# Tuning a nanobody against a gp53-like tail fiber domain

The starting design is a nanobody that sits across several strands and neighbouring loops of its target, the gp53-like C-terminal domain of a putative tail fiber protein from Enterobacteriaceae. All structures and binding outcomes here come from computation, and none has been measured.

Target sequence: MQLGKNGWSCNPRTGLIEQWGQGGALGNDGSRYESFPHYMTAAFSATVTAINMPKNGVRGGDMGAYNLSSSGMLVTNDDYPVEGYYWRVIGYTPTC

Starting nanobody: EVQLVESGGGLVQAGGSLRLSCVASGITLGKNLNAWYRQPPGNERDWVATIHKKNANYADSVKGRFTVSRDNAKNTLYLQMNSLEPEDTATYYCWDVRYEIWGQGTLVTVSS

Predicted complex (target, then binder):
Amino acid sequence: MQLGKNGWSCNPRTGLIEQWGQGGALGNDGSRYESFPHYMTAAFSATVTAINMPKNGVRGGDMGAYNLSSSGMLVTNDDYPVEGYYWRVIGYTPTC
Amino acid sequence: EVQLVESGGGLVQAGGSLRLSCVASGITLGKNLNAWYRQPPGNERDWVATIHKKNANYADSVKGRFTVSRDNAKNTLYLQMNSLEPEDTATYYCWDVRYEIWGQGTLVTVSS
């Protein structure tokens, strides 16, 4: 396993793996491909959470994760910039 | 029927250039998110470039050599590939986010 701001952890009995990381800022309508740090043969679900929500009504970008695969995903924001984001994926690996 | 059709692939020597096209039918590309991916022989499909509205982003391995663009009048996505290297050998695919569809691919072979 690798514990830190970017990392992964898996259960060697089942092969269930969680991976996570932080991405930097994206401008208007930006995108970035996020590569997963550990080998997987299947990805089940991913989430991306923007770092951008000032309480005073300034809009941040809406984020999405697309083309989820065993090795990565396309992270995008729409309209307004984001200051960064957290991402997380769950999947299966035979190499825990 | 919704289709993406890639073309413009071929055999080229290292250092050369190619321009790939992806013509959409049954959908309008417009300002949507579109991408180029490539699949090297025997490997997984890798992200190459994204265009979202007017903003383009690139994989580190192709920055400065490849340019993605879109001509909405022709409903066509382009990939201009310069300074090609043998490692760029792959089948290139275009992709559209709203319909989550792929084209059939166009083969690019870069010889040393």

Numbering runs sequentially along each chain, without an antibody numbering scheme. The nanobody's CDR2 loop meets an acidic patch formed by target D29, D78 and D79, with target S31 nearby. Its CDR3 rests on target Y66 and N67, and L33 in CDR1 lies against target L74 and T76. The framework joins in: W47 covers target Y33 and L74, Y37 and W102 meet target N67, and E44 hydrogen-bonds to target S71.

Each step changes the nanobody and compares the result with the working design, the best one so far.

## 1. K53G

Problem: K53 in CDR2 lies against target D29 and forms salt bridges with target D29, D78 and D79. What does K53G do?

Solution: It comes out behind in the prediction, with no reliable binding pose. Glycine offers the acidic patch neither charge nor side chain, which probably explains the loss.

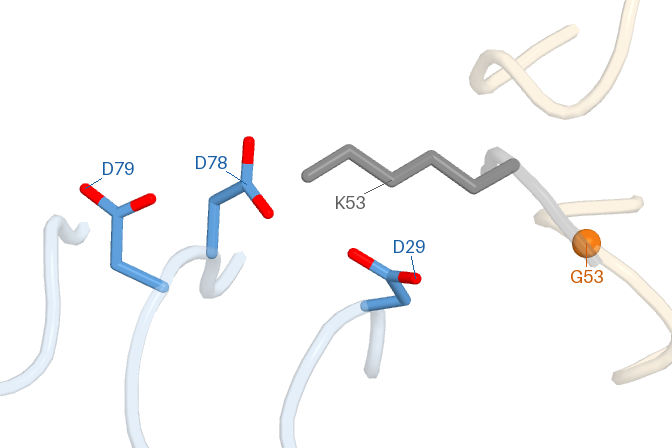
K53G near target D29, D78 and D79, with the old side chain gray, the new one orange and target residues blue. The close-ups each come from a single predicted structure, whose polar contacts are dashed; the description keeps to bonds found in a majority of the models.

## 2. H52R

Problem: H52 in CDR2 rests on target D29 and hydrogen-bonds to target D78. How does H52R fare?

Solution: The change is predicted to be deleterious, and the model cannot place the nanobody with confidence. Arginine suits aspartates in charge, but its broad tip may fit this spot poorly.

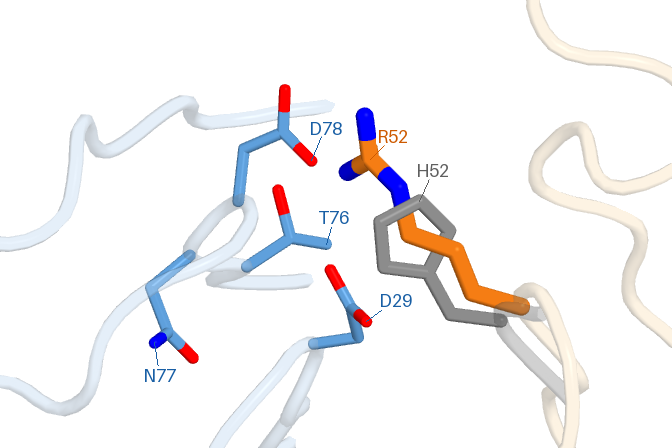
H52R near target D29, T76, N77 and D78.

## 3. H52Q

Problem: H52Q replaces the same histidine, beside target D29 and D78, with a neutral amide. Can it stand in?

Solution: The modelled interaction gets weaker, again without a dependable pose. Hydrogen-bonding ability alone seems insufficient here.

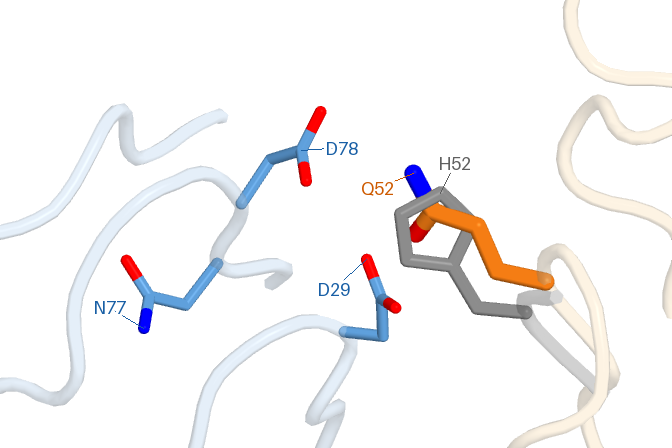
H52Q near target D29, N77 and D78.

## 4. K53R/N57D/Y99H

Problem: K53 pairs with the target's acidic patch, N57 in CDR2 hydrogen-bonds to the side chain and backbone of target S31, and Y99 in CDR3 has no lasting contact. What follows from K53R/N57D/Y99H?

Solution: The variant falls far behind in the prediction, and its placement is uncertain. Aspartate at 57 may be repelled by the acidic surface, though no change is tested separately.

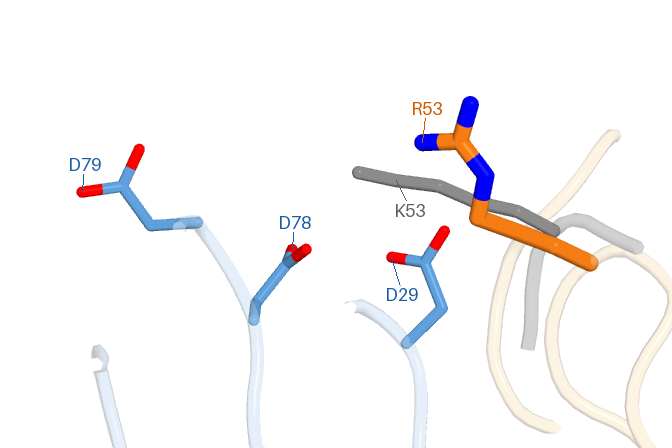
K53R near target D29, D78 and D79.

## 5. H52K/E100Q

Problem: H52 touches target D29 and D78, while E100 in CDR3 has no consistent partner. What happens with H52K/E100Q?

Solution: The pair is predicted to be beneficial and joins the working design. K52 forms salt bridges with target D29 and D78, and Q100 settles against target Y66. K53 gives up target D78 and D79, E44 moves its hydrogen bond from target S71 to S70, and T50 gains contact with target L74 and a hydrogen bond to target S31.

A slender cation may fit between the aspartates, and removing a negative charge may also help near an acidic surface. The credit cannot be divided.

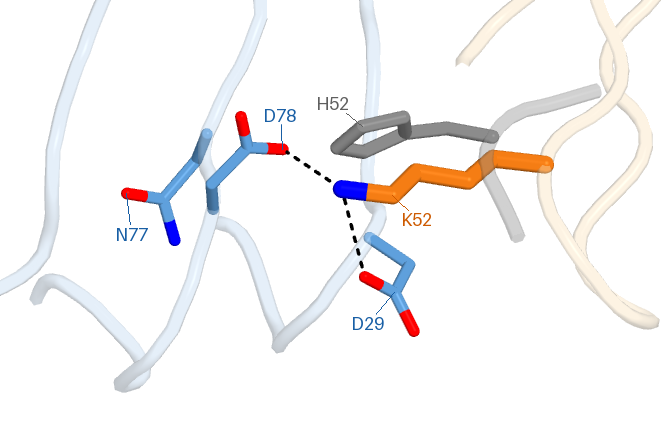
H52K near target D29, N77 and D78.

## 6. K52P/W95N

Problem: K52 bridges target D29 and D78, and W95 in CDR3 lies against target Y66 and N67. Where does K52P/W95N land?

Solution: It lands behind the working design in the prediction. P52 only grazes target D29, and N55 loses its hold on that residue. N95 hydrogen-bonds to target N67 but leaves target Y66. Small gains elsewhere apparently cannot replace the lost charge and aromatic surface.

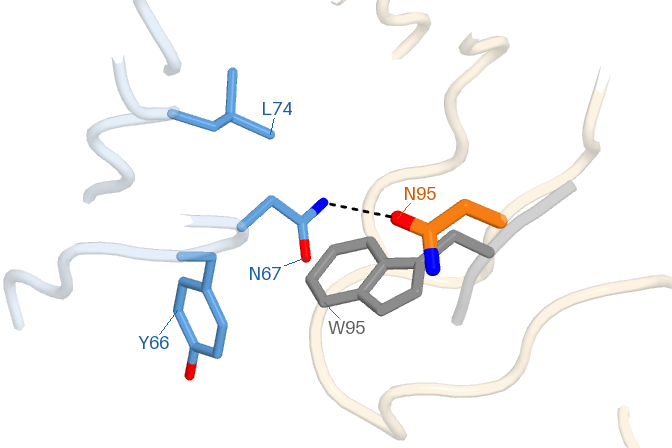
W95N near target Y66, N67 and L74.

## 7. V97R

Problem: V97 in CDR3 touches only target Y66. What comes of the longer, charged side chain in V97R?

Solution: The modelled interaction gets stronger, and R97 is carried forward. It keeps contact with target Y66 while adding a hydrogen bond to target T76 and a salt bridge to target D78. A larger side chain may fill this space better than valine, and this step cannot separate size from charge.

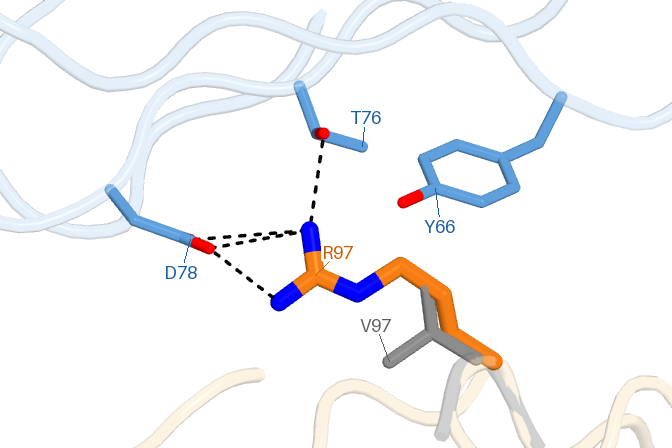
V97R near target Y66, T76 and D78.

## 8. K53R/N55T/N57I

Problem: In CDR2, K53 pairs with target D29, N55 hydrogen-bonds to that residue's backbone, and N57 hydrogen-bonds to target S31. How does K53R/N55T/N57I compare?

Solution: The prediction puts it behind. R53 preserves the salt bridge, but T55 hardly reaches target D29, and I57 leans on target S31 without a hydrogen bond. Losing the asparagines' polar contacts is a plausible cause.

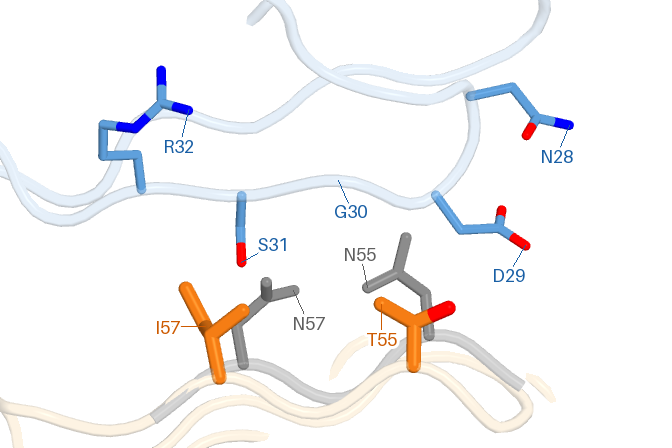
N55T and N57I near target N28, D29, G30, S31 and R32.

## 9. K52R/N57G/W95F

Problem: K52 holds target D29 and D78, N57 bonds to target S31, and W95 covers target Y66 and N67. What is the effect of K52R/N57G/W95F?

Solution: It is predicted to be strongly deleterious, and no trustworthy pose emerges. Even the chemically conservative swaps alter shape, and glycine removes a hydrogen-bonding side chain, so any of the changes could contribute.

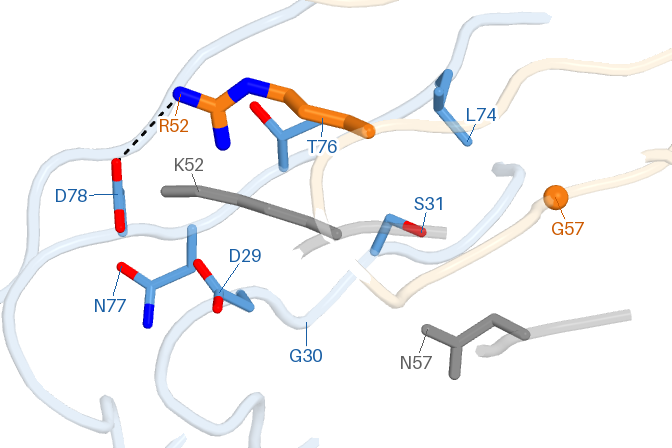
K52R and N57G near target D29, G30, S31, L74, T76, N77 and D78.

## 10. K52T

Problem: K52T puts a short, neutral side chain where lysine reaches target D29 and D78. Does the difference matter?

Solution: The modelled interaction gets much weaker. T52 merely brushes target D29 and S31, and the position's salt bridges vanish. K53 and N55 also loosen around target D29, and W47 leaves target L74. With this change isolated, lysine's combination of reach and charge looks central.

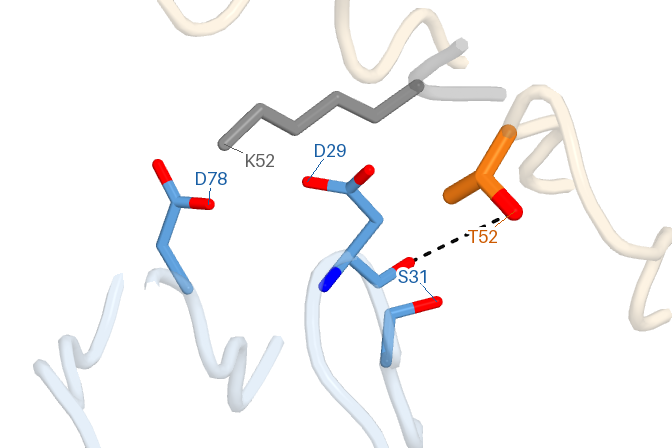
K52T near target D29, S31 and D78.

## 11. W95Y/R97G

Problem: W95 rests on target Y66 and N67, while R97 spans target Y66, T76 and D78. How does CDR3 respond to W95Y/R97G?

Solution: This pair comes out far behind in the prediction, with no settled pose. Both changes shrink side chains that meet target Y66, possibly leaving it poorly covered.

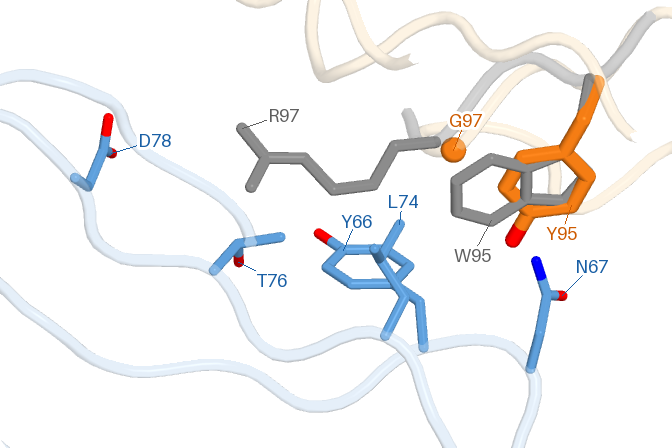
W95Y and R97G near target Y66, N67, L74, T76 and D78.

## 12. T50Y

Problem: T50 in CDR2 makes only light contact with target S31 and L74. What does an aromatic ring do here, in T50Y?

Solution: The change is predicted to be highly deleterious, and the model finds no convincing placement. Tyrosine is probably too bulky, as light contact need not mean spare room.

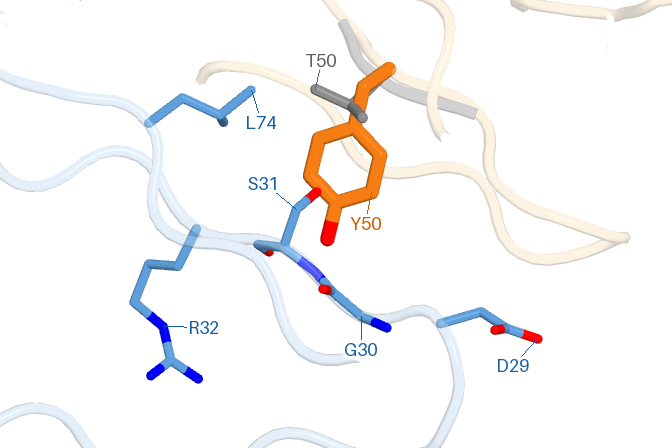
T50Y, laid onto the earlier design's pose, near target D29, G30, S31, R32 and L74.

## 13. K52Y/K53R/N55H

Problem: K52, K53 and N55 all meet target D29, and K52 also pairs with target D78. What results from K52Y/K53R/N55H?

Solution: The modelled interaction weakens. Y52 lies against target D29 without salt bridges, R53 keeps its ion pair, and H55 just skims target N28 and D29. The missing charge at 52 is a likely contributor, although it is not isolated.

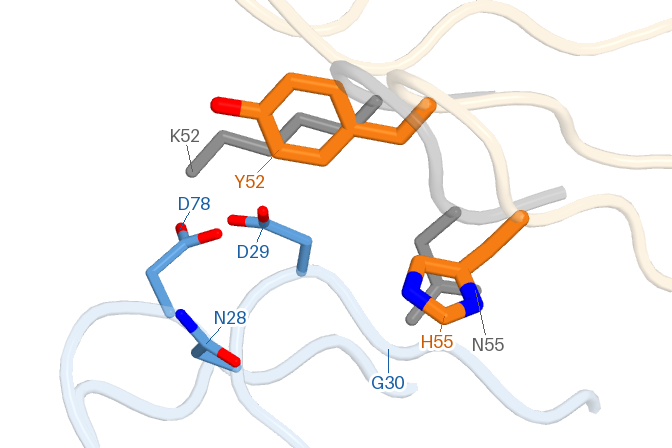
K52Y and N55H near target N28, D29, G30 and D78.

## 14. R97L

Problem: R97 rests on target Y66, hydrogen-bonds to target T76 and pairs with target D78. What happens when R97L makes it nonpolar?

Solution: The change is predicted to be neutral, and the working design keeps R97. L97 retains only the contact with target Y66, and L33 slips off target T76. Since leucine matches arginine, which beat valine, sufficient bulk against target Y66 may matter more than the salt bridge.

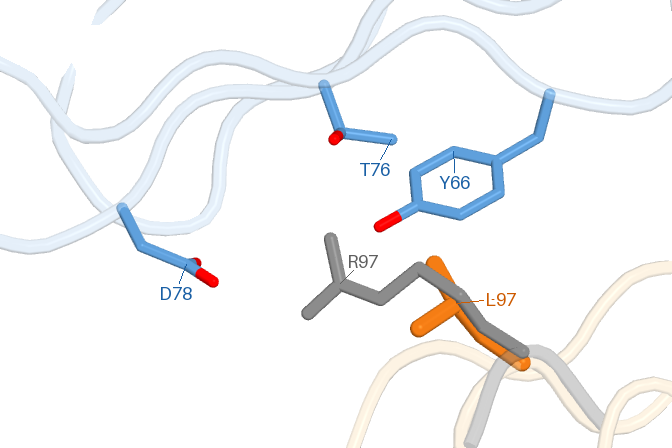
R97L near target Y66, T76 and D78.

## 15. N57F/R97A

Problem: N57 bonds to target S31, and R97 contacts target Y66, T76 and D78. Where does N57F/R97A leave the design?

Solution: It ends up far behind in the prediction, lacking a reliable pose. Alanine may be too small to cover target Y66, phenylalanine may crowd target S31, or both.

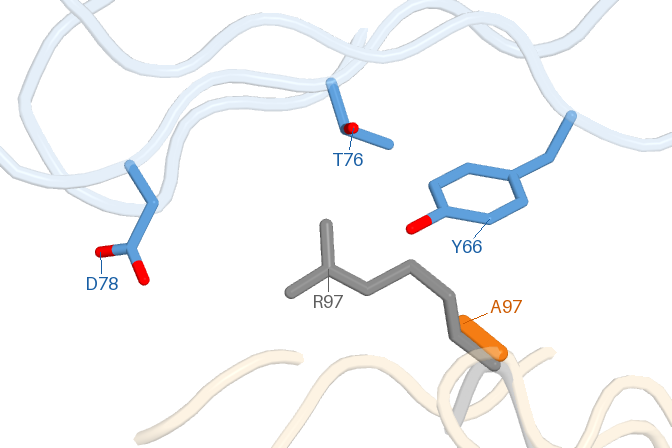
R97A near target Y66, T76 and D78.

## 16. K52R/A56I/R97L

Problem: K52 pairs with target D29 and D78, A56 in CDR2 has no regular contact, and R97 reaches target Y66, T76 and D78. How does K52R/A56I/R97L perform?

Solution: The combination is predicted to be deleterious. R52 makes the same salt bridges as lysine, I56 stays clear of the target, and L97 keeps only target Y66. Nearby contacts shift, with W95 gaining target L74 and W47 losing it. R97L was neutral alone and H52R fared poorly, so arginine's shape at 52 is a reasonable suspect.

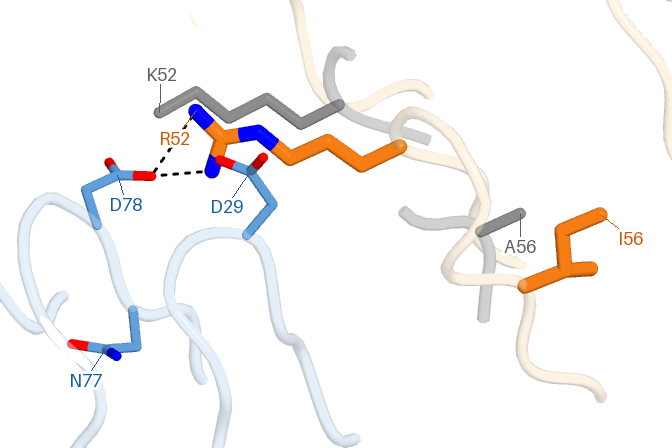
K52R and A56I near target D29, N77 and D78.

## 17. K54G/A56I/R98K

Problem: K54 and A56 in CDR2 and R98 in CDR3 make no sustained contact with the target. What does K54G/A56I/R98K do?

Solution: It comes out ahead in the prediction and becomes the working design. None of the new residues steadily touches the target, and N55 loses its hydrogen bond to the backbone of target D29. The contacts do not explain the gain, though altered loop shape is one possibility.

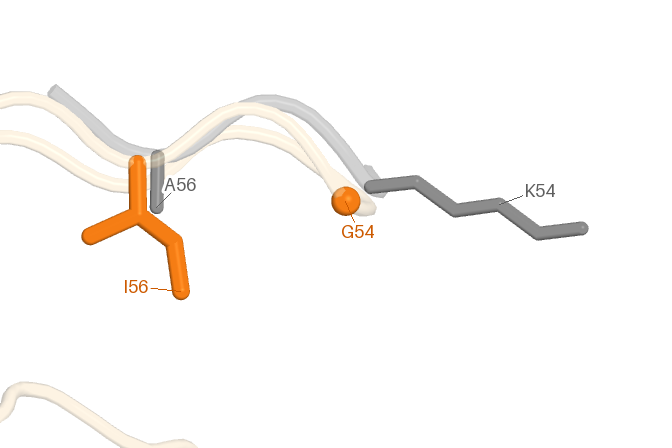
K54G and A56I, with no target residue close enough to be drawn.

## The final design

The best design overall carries H52K/K54G/A56I/V97R/R98K/E100Q, from steps 5, 7 and 17. It comes out far ahead of the start in the prediction, with a confidently modelled interface.

Final nanobody: EVQLVESGGGLVQAGGSLRLSCVASGITLGKNLNAWYRQPPGNERDWVATIKKGNINYADSVKGRFTVSRDNAKNTLYLQMNSLEPEDTATYYCWDRKYQIWGQGTLVTVSS

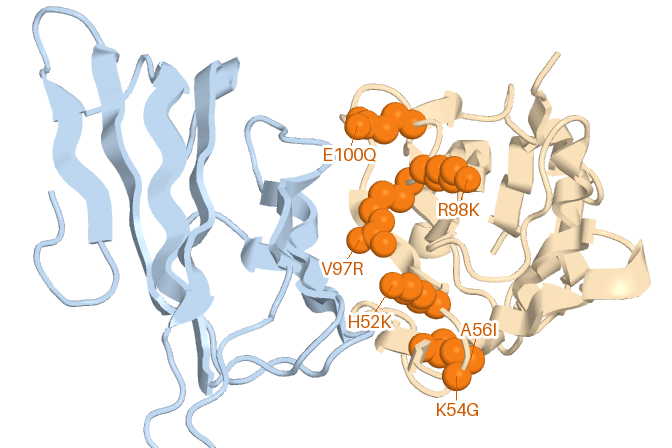
The final complex, with the target pale blue, the nanobody pale orange and side chains that differ from the start as orange spheres.

## What this target wants

At the acidic patch, the predictions favor lysine at nanobody position 52, reaching target D29 and D78, and a positive side chain at 53 beside target D29. Beside these, they favor small T50 and polar N57 against target S31, and N55 against target D29, though the asparagines were only changed in combinations.

Around target Y66, they favor substantial side chains: tryptophan at 95 and either arginine or leucine at 97. Q100 adds contact there, but was never tested alone. The nanobody's L33, Y37, E44, W47 and W102 complete the modelled interface and were never varied.

The predictions argue against arginine or a short neutral residue at 52, glycine at 53 and a bulky ring at 50. Combinations that shrink 95 or put glycine or alanine at 97 also fare poorly.